# Fitting a minibinder to a sugar-binding domain-containing protein

The binder covers a varied surface of its target, a sugar-binding domain-containing protein: an exposed strand edge, a hydrophobic patch on the first helix, and nearby loops, with charged side chains scattered around them.

Target sequence: MVLTAAVARRYFLDGRSKVEIAEEFQLSRFKVARLIASARASGIVRIEVGYPGAIDVELSARMQRRFGLRHCVVVDTGDDADPRGQLGRAAADLLSEIVTPDDVLGLAWSRAVGAMTARLRSLPTVPVVQLTGSLAEPDLDDSSVDLVRQAARVSGGPAHYFHAPLVVPTAATARAMRKQPEIARAFARFGAITTAVVGIGLWAPGQSTIFDAASDRDRRLVARLGGRAEISGVIIDADGTPLRANLTDRMIAISAAELGHVRDVVGIGYGVPKAPAVRAALRSGLLSGLVTHRALAADLLAGDG

Starting binder, 65 residues: SRRVYNNVKGQPEEGVSKYLGADPSEIDVLEDYTRYRDEDYDILFFKVKYAGEDYYARMYVLKLR

The predicted pose of the binder on its target:
């Protein structure tokens, strides 16, 4: 057993020849070949084959049970550097399955939510509500308004959007903007949201659009308060506790309290470096669903070992 | 490297051939793969091509404890 595993590791992981293994372990090449065959037969070595973009049903079920999620979709994306398109399709399919005509759908902006929205093919007729104001980034193709309009077009239901920047200079400006009729009407809808789709960001360079757009002062203050994850402008620490910071008081967006009343919040998270943020999001109790890929799911499950 | 990987018989091609019901010689193992681990296994992620189609394959190797 231990010898079989040691030989199998040399052969399958380290790429050593049977001759090299035979020399290392003082075995005949014939014995080495038999140990390699035994490793496959005994389950020491196992090979699985799948299609790109397939749902990993077993890993999805394990994640759902482990983290108490109502929904979980784990996609087999291989080692793609940017699995956004495949996760977007999986999230779109999930949304089409779980949304009913009695729902009110909330959408945050993220590149992942954008990828999902672009791939929506059908939805029941439901209102669609914008959760956040917009960032003005050079590389952004779609605004928060654009995503809400597109989902509403697919649904055939009303679009409840507003035009505002995500971040303003002062908390007083943010409070004043929420009193504008267009913004006030949109915010009045937050209590009716039953299903929301959000991206999950890590509070680190290149891992959150809000982080990258924030001033150095805001980045440092949030970090000093223990900010770990970002969900549609809601910033949470490693234990899953929402933070209040000067930055969050200056946002035109759904609050942590408001998001916490939404029955069904589906997060889209990908990239193994984001594992700490996704753990924090899972600990927060804000999420009822997760769409992710196999590499990140495996990392999250290994942390429970 | 890709050359070393493709020259090692009894590796992904053999397992993939059983899954697909194919001759191992009809399967191309592509270069871009990664290695990671979970609680029990070291896992190779790699791509293969067969009959014009791409597949993802995983080789699980039990960890020594």
């Amino acid at each position: 057993m231990v010898l079989t595993a040691a030989v199998a590791r040399r052969y399958f992981l380290d790429g050593r020849s049977k001759v090299e293994i035979a020399e290392e372990f003082q075995l005949s090449r014939f014995k080495v070949a038999r140990l390699i065959a035994s490793a496959r037969a005994s389950g020491i070595v196992r090979i699985e084959v799948g299609y790109p973009g397939a749902i990993d049903v077993e890993l999805s079920a394990r994640m759902q049970r482990r983290f108490g999620l109502r929904h979980c979709v784990v996609v087999d994306t291989g080692d793609d550097a940017d699995p956004r398109g495949q996760l977007g399709r999986a999230a779109a399919d999930l949304l089409s399955e779980i949304v009913t005509p009695d729902d009110v759908l909330g959408l945050a902006w993220s590149r992942a939510v954008g990828a999902m929205t672009a791939r929506l093919r059908s939805l029941p007729t439901v209102p669609v509500v914008q959760l956040t104001g917009s960032l003005a980034e050079p590389d952004l193709d779609d605004s928060s308004v654009d995503l809400v309009r597109q989902a509403a077009r697919v649904s055939g239901g009303p679009a409840h959007y507003f035009h505002a920047p995500l971040v303003v200079p002062t908390a007083a400006t943010a409070r004043a903007m929420r009193k504008q009729p267009e913004i006030a009407r949109a915010f009045a809808r937050f209590g009716a949201i039953t299903t929301a789709v959000v991206g999950i960001g890590l509070w680190a360079p290149g891992q959150s659009t809000i982080f990258d757009a924030a001033s150095d002062r805001d980045r440092r203050l949030v970090a000093r308060l223990g900010g770990r994850a970002e969900i549609s402008g809601v910033i949470i620490d490693a234990d899953g506790t929402p933070l209040r910071a000067n930055l969050t008081d200056r946002m035109i967006a759904i609050s942590a309290a408001e998001l916490g009343h939404v029955r069904d919040v589906v997060g889209i998270g990908y990239g193994v470096p984001k594992a700490p943020a996704v753990r924090a999001a899972l600990r927060s109790g804000l999420l009822s669903g997760l769409v992710t890929h196999r590499a990140l799911a495996a990392d999250l499950l290994a942390g429970d070992g | 490297s890709r050359r070393v990987y493709n020259n090692v018989k009894g590796q992904p091609e053999e397992g993939v051939s059983k899954y697909l019901g194919a001759d191992p010689s009809e399967i191309d193992v592509l270069e871009d793969y990664t290695r990671y681990r979970d609680e029990d296994y070291d896992i190779l992620f790699f791509k293969v091509k067969y009959a014009g189609e791409d597949y993802y394959a995983r080789m699980y190797v039990l960890k020594l404890r």

Every structure and outcome here comes from computational prediction, and none from a binding experiment. Each mutant is made from the best design so far and compared with it. Target residues are always marked as such; all others belong to the binder.

## 1. G10S

Problem: What follows when G10, in the binder's first helix, becomes serine?

Solution: The mutant is predicted to bind more tightly. Glycine makes a backbone hydrogen bond to target R40, whereas serine bonds to target Y11, and R58 gains a salt bridge with target E48. These new polar contacts may explain the gain. G10S is carried forward.

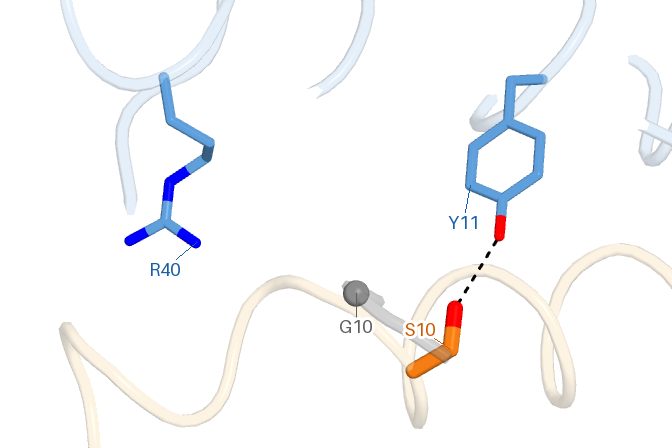
G10S beside target Y11 and R40, with the old residue in gray, the new in orange and the target's residues in blue. These views use one predicted model apiece and draw its polar contacts as dashes; only those that persist from model to model count as bonds in the text.

## 2. R58G

Problem: How does glycine fare in place of R58, on the third strand?

Solution: It is predicted to impair binding severely. R58 pairs its backbone with target E48, forms salt bridges with target E48 and D76, and rests against target R294 despite their like charges. The mutant cannot be placed reliably on the target. Glycine removes the charge and probably loosens the strand, so arginine stays.

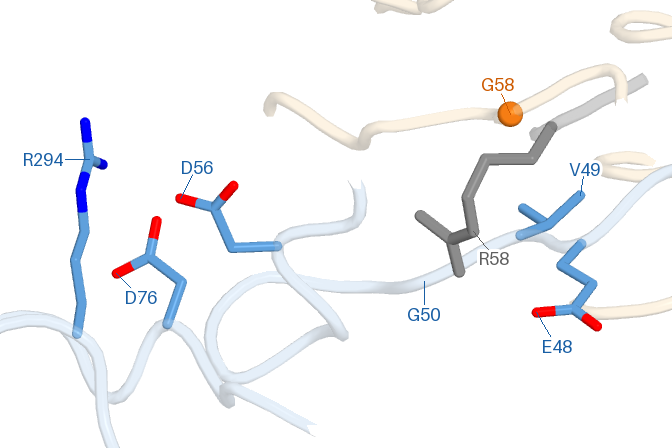
R58G with target E48, D76 and R294.

## 3. Y41E

Problem: Suppose Y41, on the second strand, becomes glutamate. What changes?

Solution: Binding is predicted to be far weaker, and Y41 is retained. The tyrosine only grazes target G43 and R46, so its contacts do not explain why the mutant lacks a dependable binding mode. The ring may support the binder's own fold.

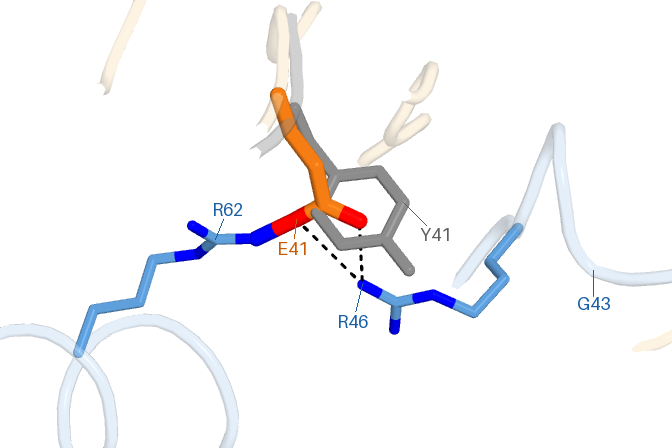
Y41E near target G43, R46 and R62.

## 4. D42Y

Problem: Next along that strand, what does exchanging D42 for tyrosine do?

Solution: The exchange is predicted to be highly damaging. Aspartate forms a salt bridge with target R9 and touches target L13; with tyrosine, no convincing complex emerges. A short, acidic side chain appears to suit this spot better than a bulky, neutral one. D42 stays.

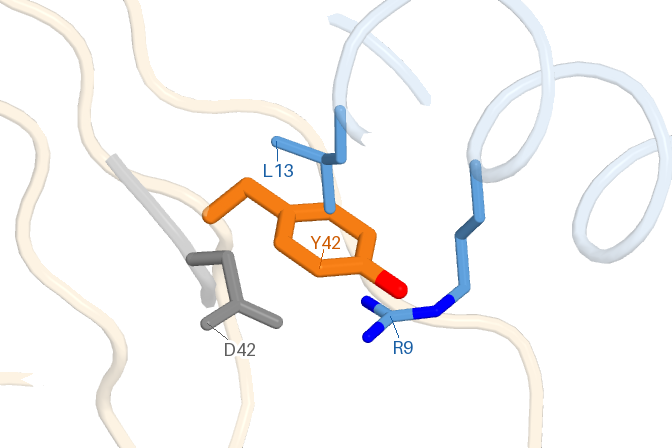
D42Y laid onto the earlier design's pose, beside target R9 and L13.

## 5. D42Y and Y60E

Problem: What if D42Y is combined with Y60E on the third strand?

Solution: The pair is predicted to bind much more weakly and is dropped. Y60 pairs its backbone with target R46, lies against target R46 and E48, and hydrogen-bonds to target E48 and R294. The mutant's placement is uncertain. Glutamate might repel target E48, but D42Y alone already gives a large loss, so the share due to Y60E is unknown.

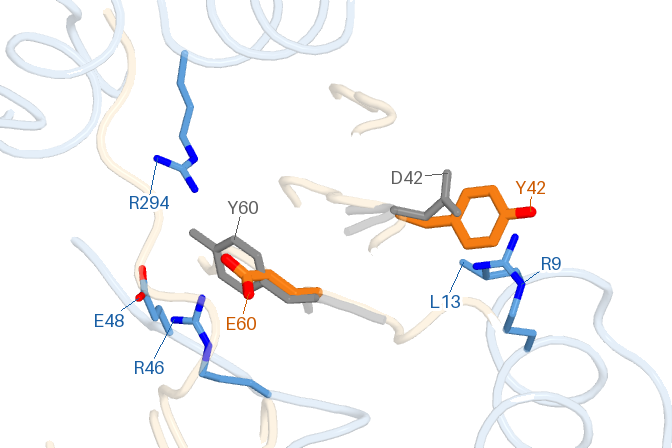
D42Y and Y60E laid onto the earlier design's pose, with target R9, L13, R46, E48 and R294.

## 6. Y36D

Problem: On the first strand, how does aspartate compare with Y36?

Solution: Y36D is predicted to impair binding. Tyrosine hydrogen-bonds to target R294 and rests on target A295 and A298, while aspartate, probably too short, holds no lasting contact. Although L64 gains contact with target A6, D38 loses its salt bridge to target R62, and Y56 leaves target P52 and G78. Y36 is kept.

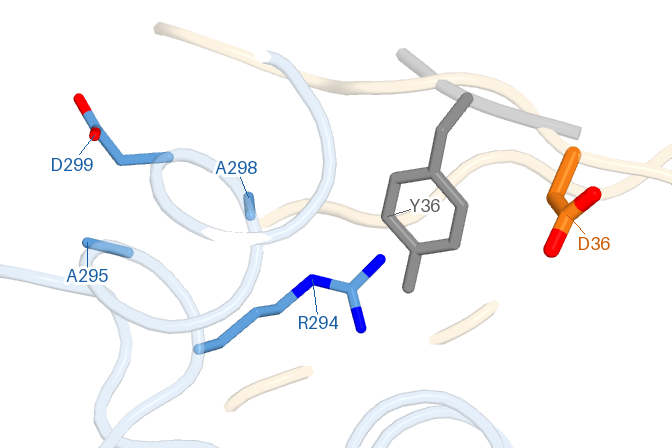
Y36D with target R294, A295, A298 and D299.

## 7. L44Y

Problem: What comes of enlarging L44, on the second strand, to tyrosine?

Solution: A large loss of binding is predicted. Leucine sits against target L13, and the mutant has no trustworthy bound arrangement. A broad ring with a polar tip may crowd this hydrophobic contact, so leucine remains.

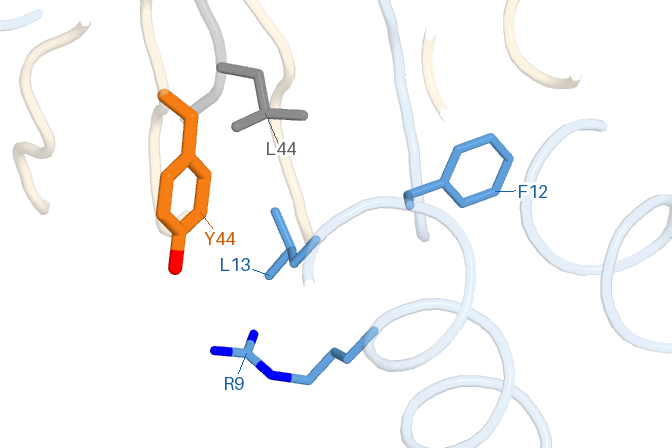
L44Y beside target R9, F12 and L13.

## 8. M59D

Problem: M59 lies within the third strand. How does aspartate do there?

Solution: It is predicted to be very damaging and is set aside. Methionine nestles among target F12, V45 and I47, whereas the mutant cannot be positioned with confidence. Burying a charge among these hydrophobic side chains would probably strip away its water without supplying a partner.

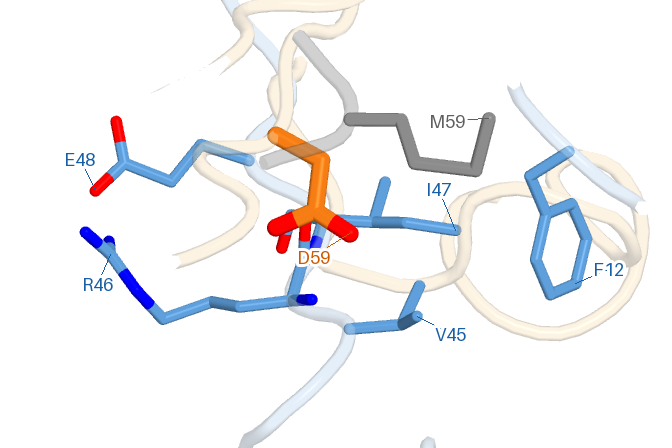
M59D laid onto the earlier design's pose, with target F12, V45 and I47.

## 9. L64W

Problem: What does tryptophan do at L64, in the loop that ends the binder?

Solution: The mutation is predicted to be tolerated, with no clear gain. Leucine touches target A5 and R9; tryptophan touches target V2 and A5, and T34 picks up target D79. The chain end seems to have room to trade one contact for another. The best design so far keeps leucine.

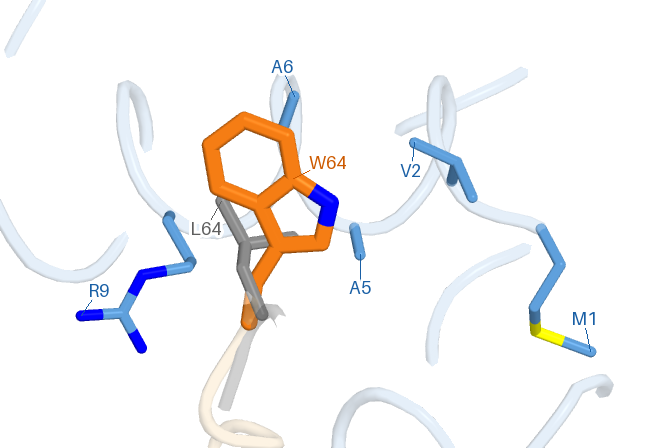
L64W with target V2, A5, A6 and R9.

## 10. A57G

Problem: What is the effect of removing a methyl group from the third strand with A57G?

Solution: This mutant is predicted to bind more weakly. Both residues merely brush target E48 and V49, but Y60 loses its hydrogen bond to target E48, while L64 gains contact with target A6. Glycine's flexibility may unsettle the paired strand. Alanine stays.

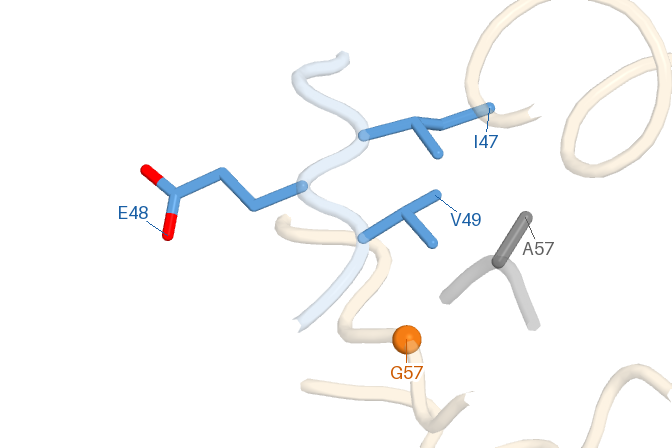
A57G near target I47, E48 and V49.

## 11. N7F and K63T

Problem: How do N7F in the first helix and K63T in the terminal loop perform together?

Solution: They are predicted to impair binding, and neither is kept. N7 lies against target Y11 and hydrogen-bonds to the backbone of target Y11 and R16, while K63 hardly reaches target R9. The new contacts cannot be assigned reliably. Phenylalanine cannot make asparagine's side-chain bonds, a plausible cause, though neither mutation is tested alone.

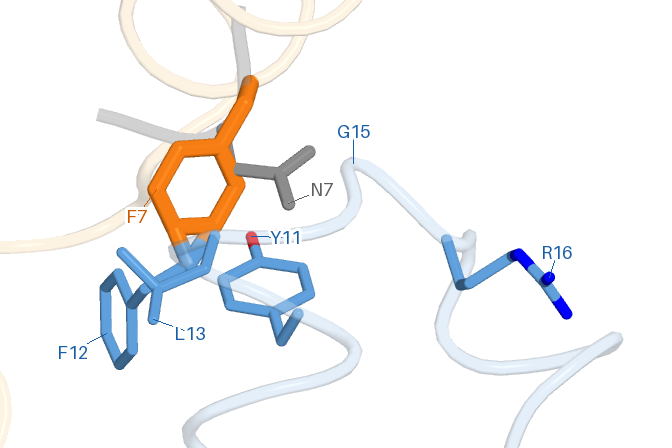
N7F with target Y11, F12, G15 and R16.

## 12. G15A and Y56F

Problem: What happens with G15A in the first helix and Y56F on the third strand?

Solution: The mutant is predicted to bind far more tightly. G15 scarcely touches target R40, whereas alanine packs against target I47. F56 keeps tyrosine's backbone pairing with target G50 and its contacts with target P52 and G78, losing target T77 but adding packing on target G50, Y51 and D76.

Elsewhere, V8, F45 and D54 gain contacts while Y36, D38 and V61 lose some. Alanine may steady the helix, and the ring may settle better without its hydroxyl, but the credit cannot be divided. Both mutations are carried forward.

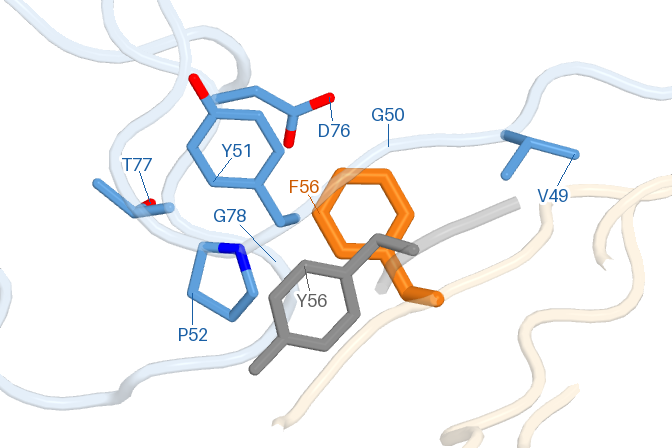
Y56F with target G50, Y51, P52, D76, T77 and G78.

## 13. Y60D

Problem: Staying on the third strand, what if Y60 alone becomes aspartate?

Solution: Much weaker binding is predicted, so Y60 stays. Tyrosine lies across target R46 and E48 and hydrogen-bonds to target E48 and R294; the mutant yields no reliable complex. Loss of the ring and repulsion from target E48 could both contribute.

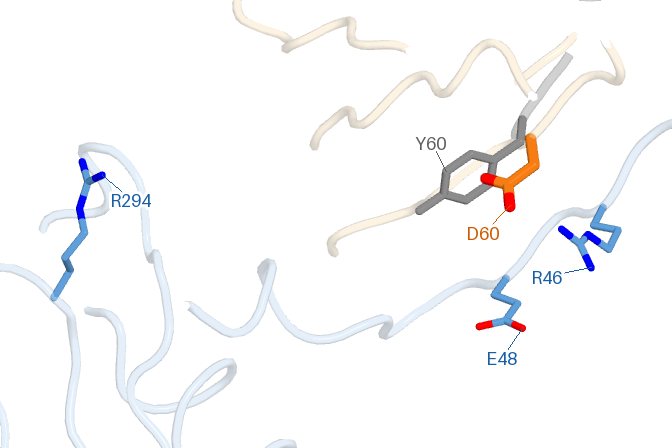
Y60D beside target R46, E48 and R294.

## 14. P12L and M59I

Problem: What results from pairing P12L in the first helix with M59I on the third strand?

Solution: Predicted binding is essentially unchanged. Leucine packs against target I47, which proline only skims. Isoleucine keeps methionine's contact with target F12 but loses target V45 and I47, while V61 regains target V45. Neighbours may therefore cover what position 59 gives up. Neither mutation is adopted.

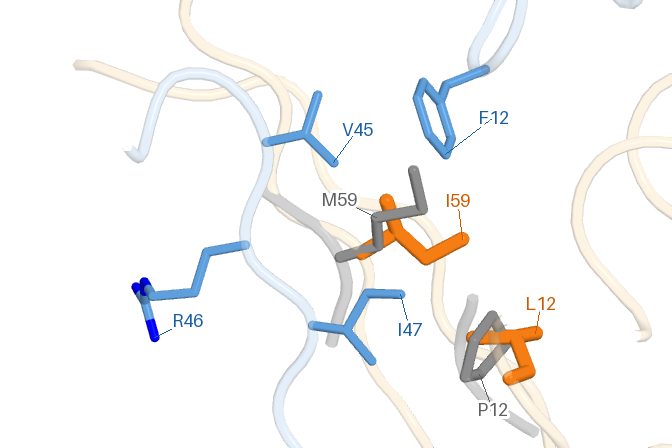
P12L and M59I with target F12, V45, R46 and I47.

## 15. R35E and F45L

Problem: How does the binder respond to R35E on the first strand and F45L on the second?

Solution: The pair is predicted to be neutral. R35 rests on target L13, close to the like charge of target R9. Glutamate removes that repulsion but nearly loses the packing, so the effects may cancel. Leucine keeps phenylalanine's contacts with target G78 and D79. The best design so far stands.

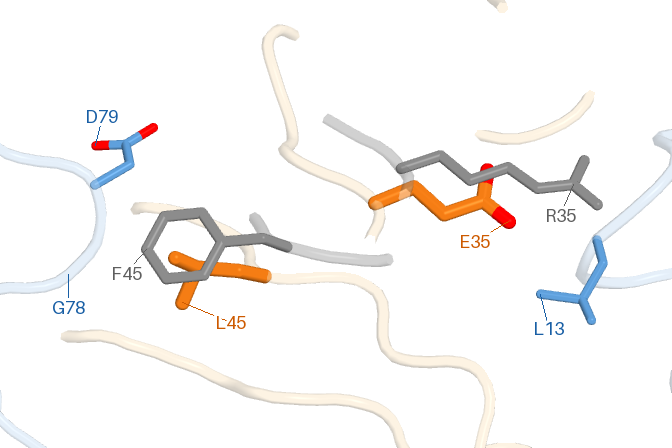
R35E and F45L with target L13, G78 and D79.

## 16. R37S

Problem: What does serine do in place of R37, also on the first strand?

Solution: R37S is predicted to be advantageous and is kept. Arginine sits near the positive target R9, while serine makes no persistent target contact. F56 gains target T77, and Y60 stops packing against target E48. Relief of charge repulsion is the likely reason, and unlike R35, this arginine has no packing on the target to lose.

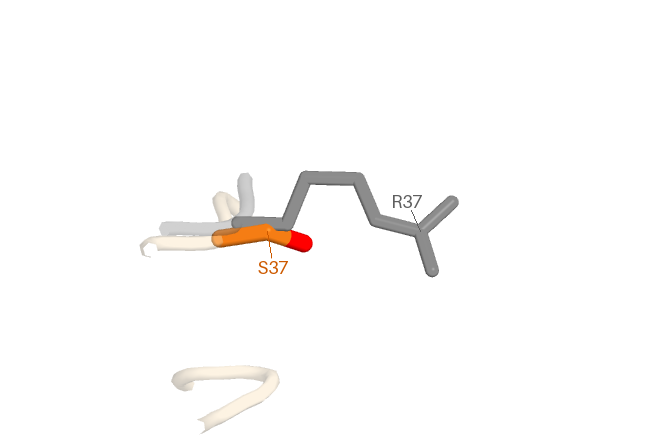
R37S, with no target residue close enough to be drawn.

## What this target wants from a binder

The best design overall carries G10S, G15A, R37S and Y56F, and is predicted to bind far more tightly than the start, with a confidently modelled interface.

Final sequence: SRRVYNNVKSQPEEAVSKYLGADPSEIDVLEDYTRYSDEDYDILFFKVKYAGEDYFARMYVLKLR

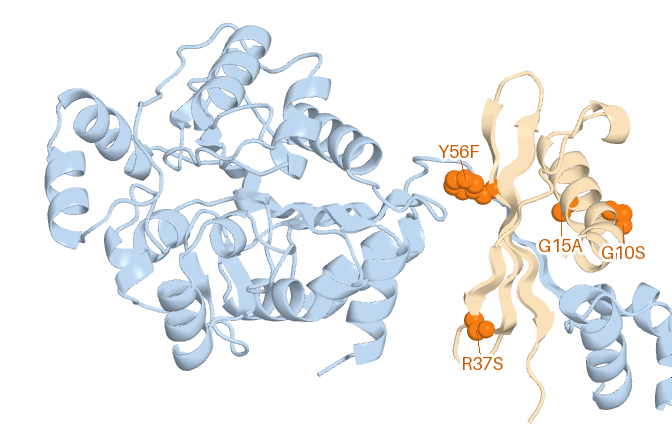
The final complex, with the target in pale blue, the binder in pale orange and side chains that differ from the start as orange spheres.

The predictions favor a strand that pairs with the target's exposed edge, joining the backbones of F56, R58, Y60 and L62 to target G50, E48, R46 and I44. Along it, they favor phenylalanine at 56 (tested together with alanine at 15), arginine at 58 facing target D76, a hydrophobic residue at 59 against target F12, and tyrosine at 60.

Around that strand, they favor leucine at 44 against target L13, aspartate at 42 opposite target R9, tyrosines at 36 and 41, serines at 10 and 37, and possibly asparagine at 7. Position 64 accepts either leucine or tryptophan.

They disfavor glycine at 57 or 58, aspartate at 36, 59 or 60, glutamate at 41, tyrosine at 42 or 44, and a positive charge near target R9 that brings no packing in return.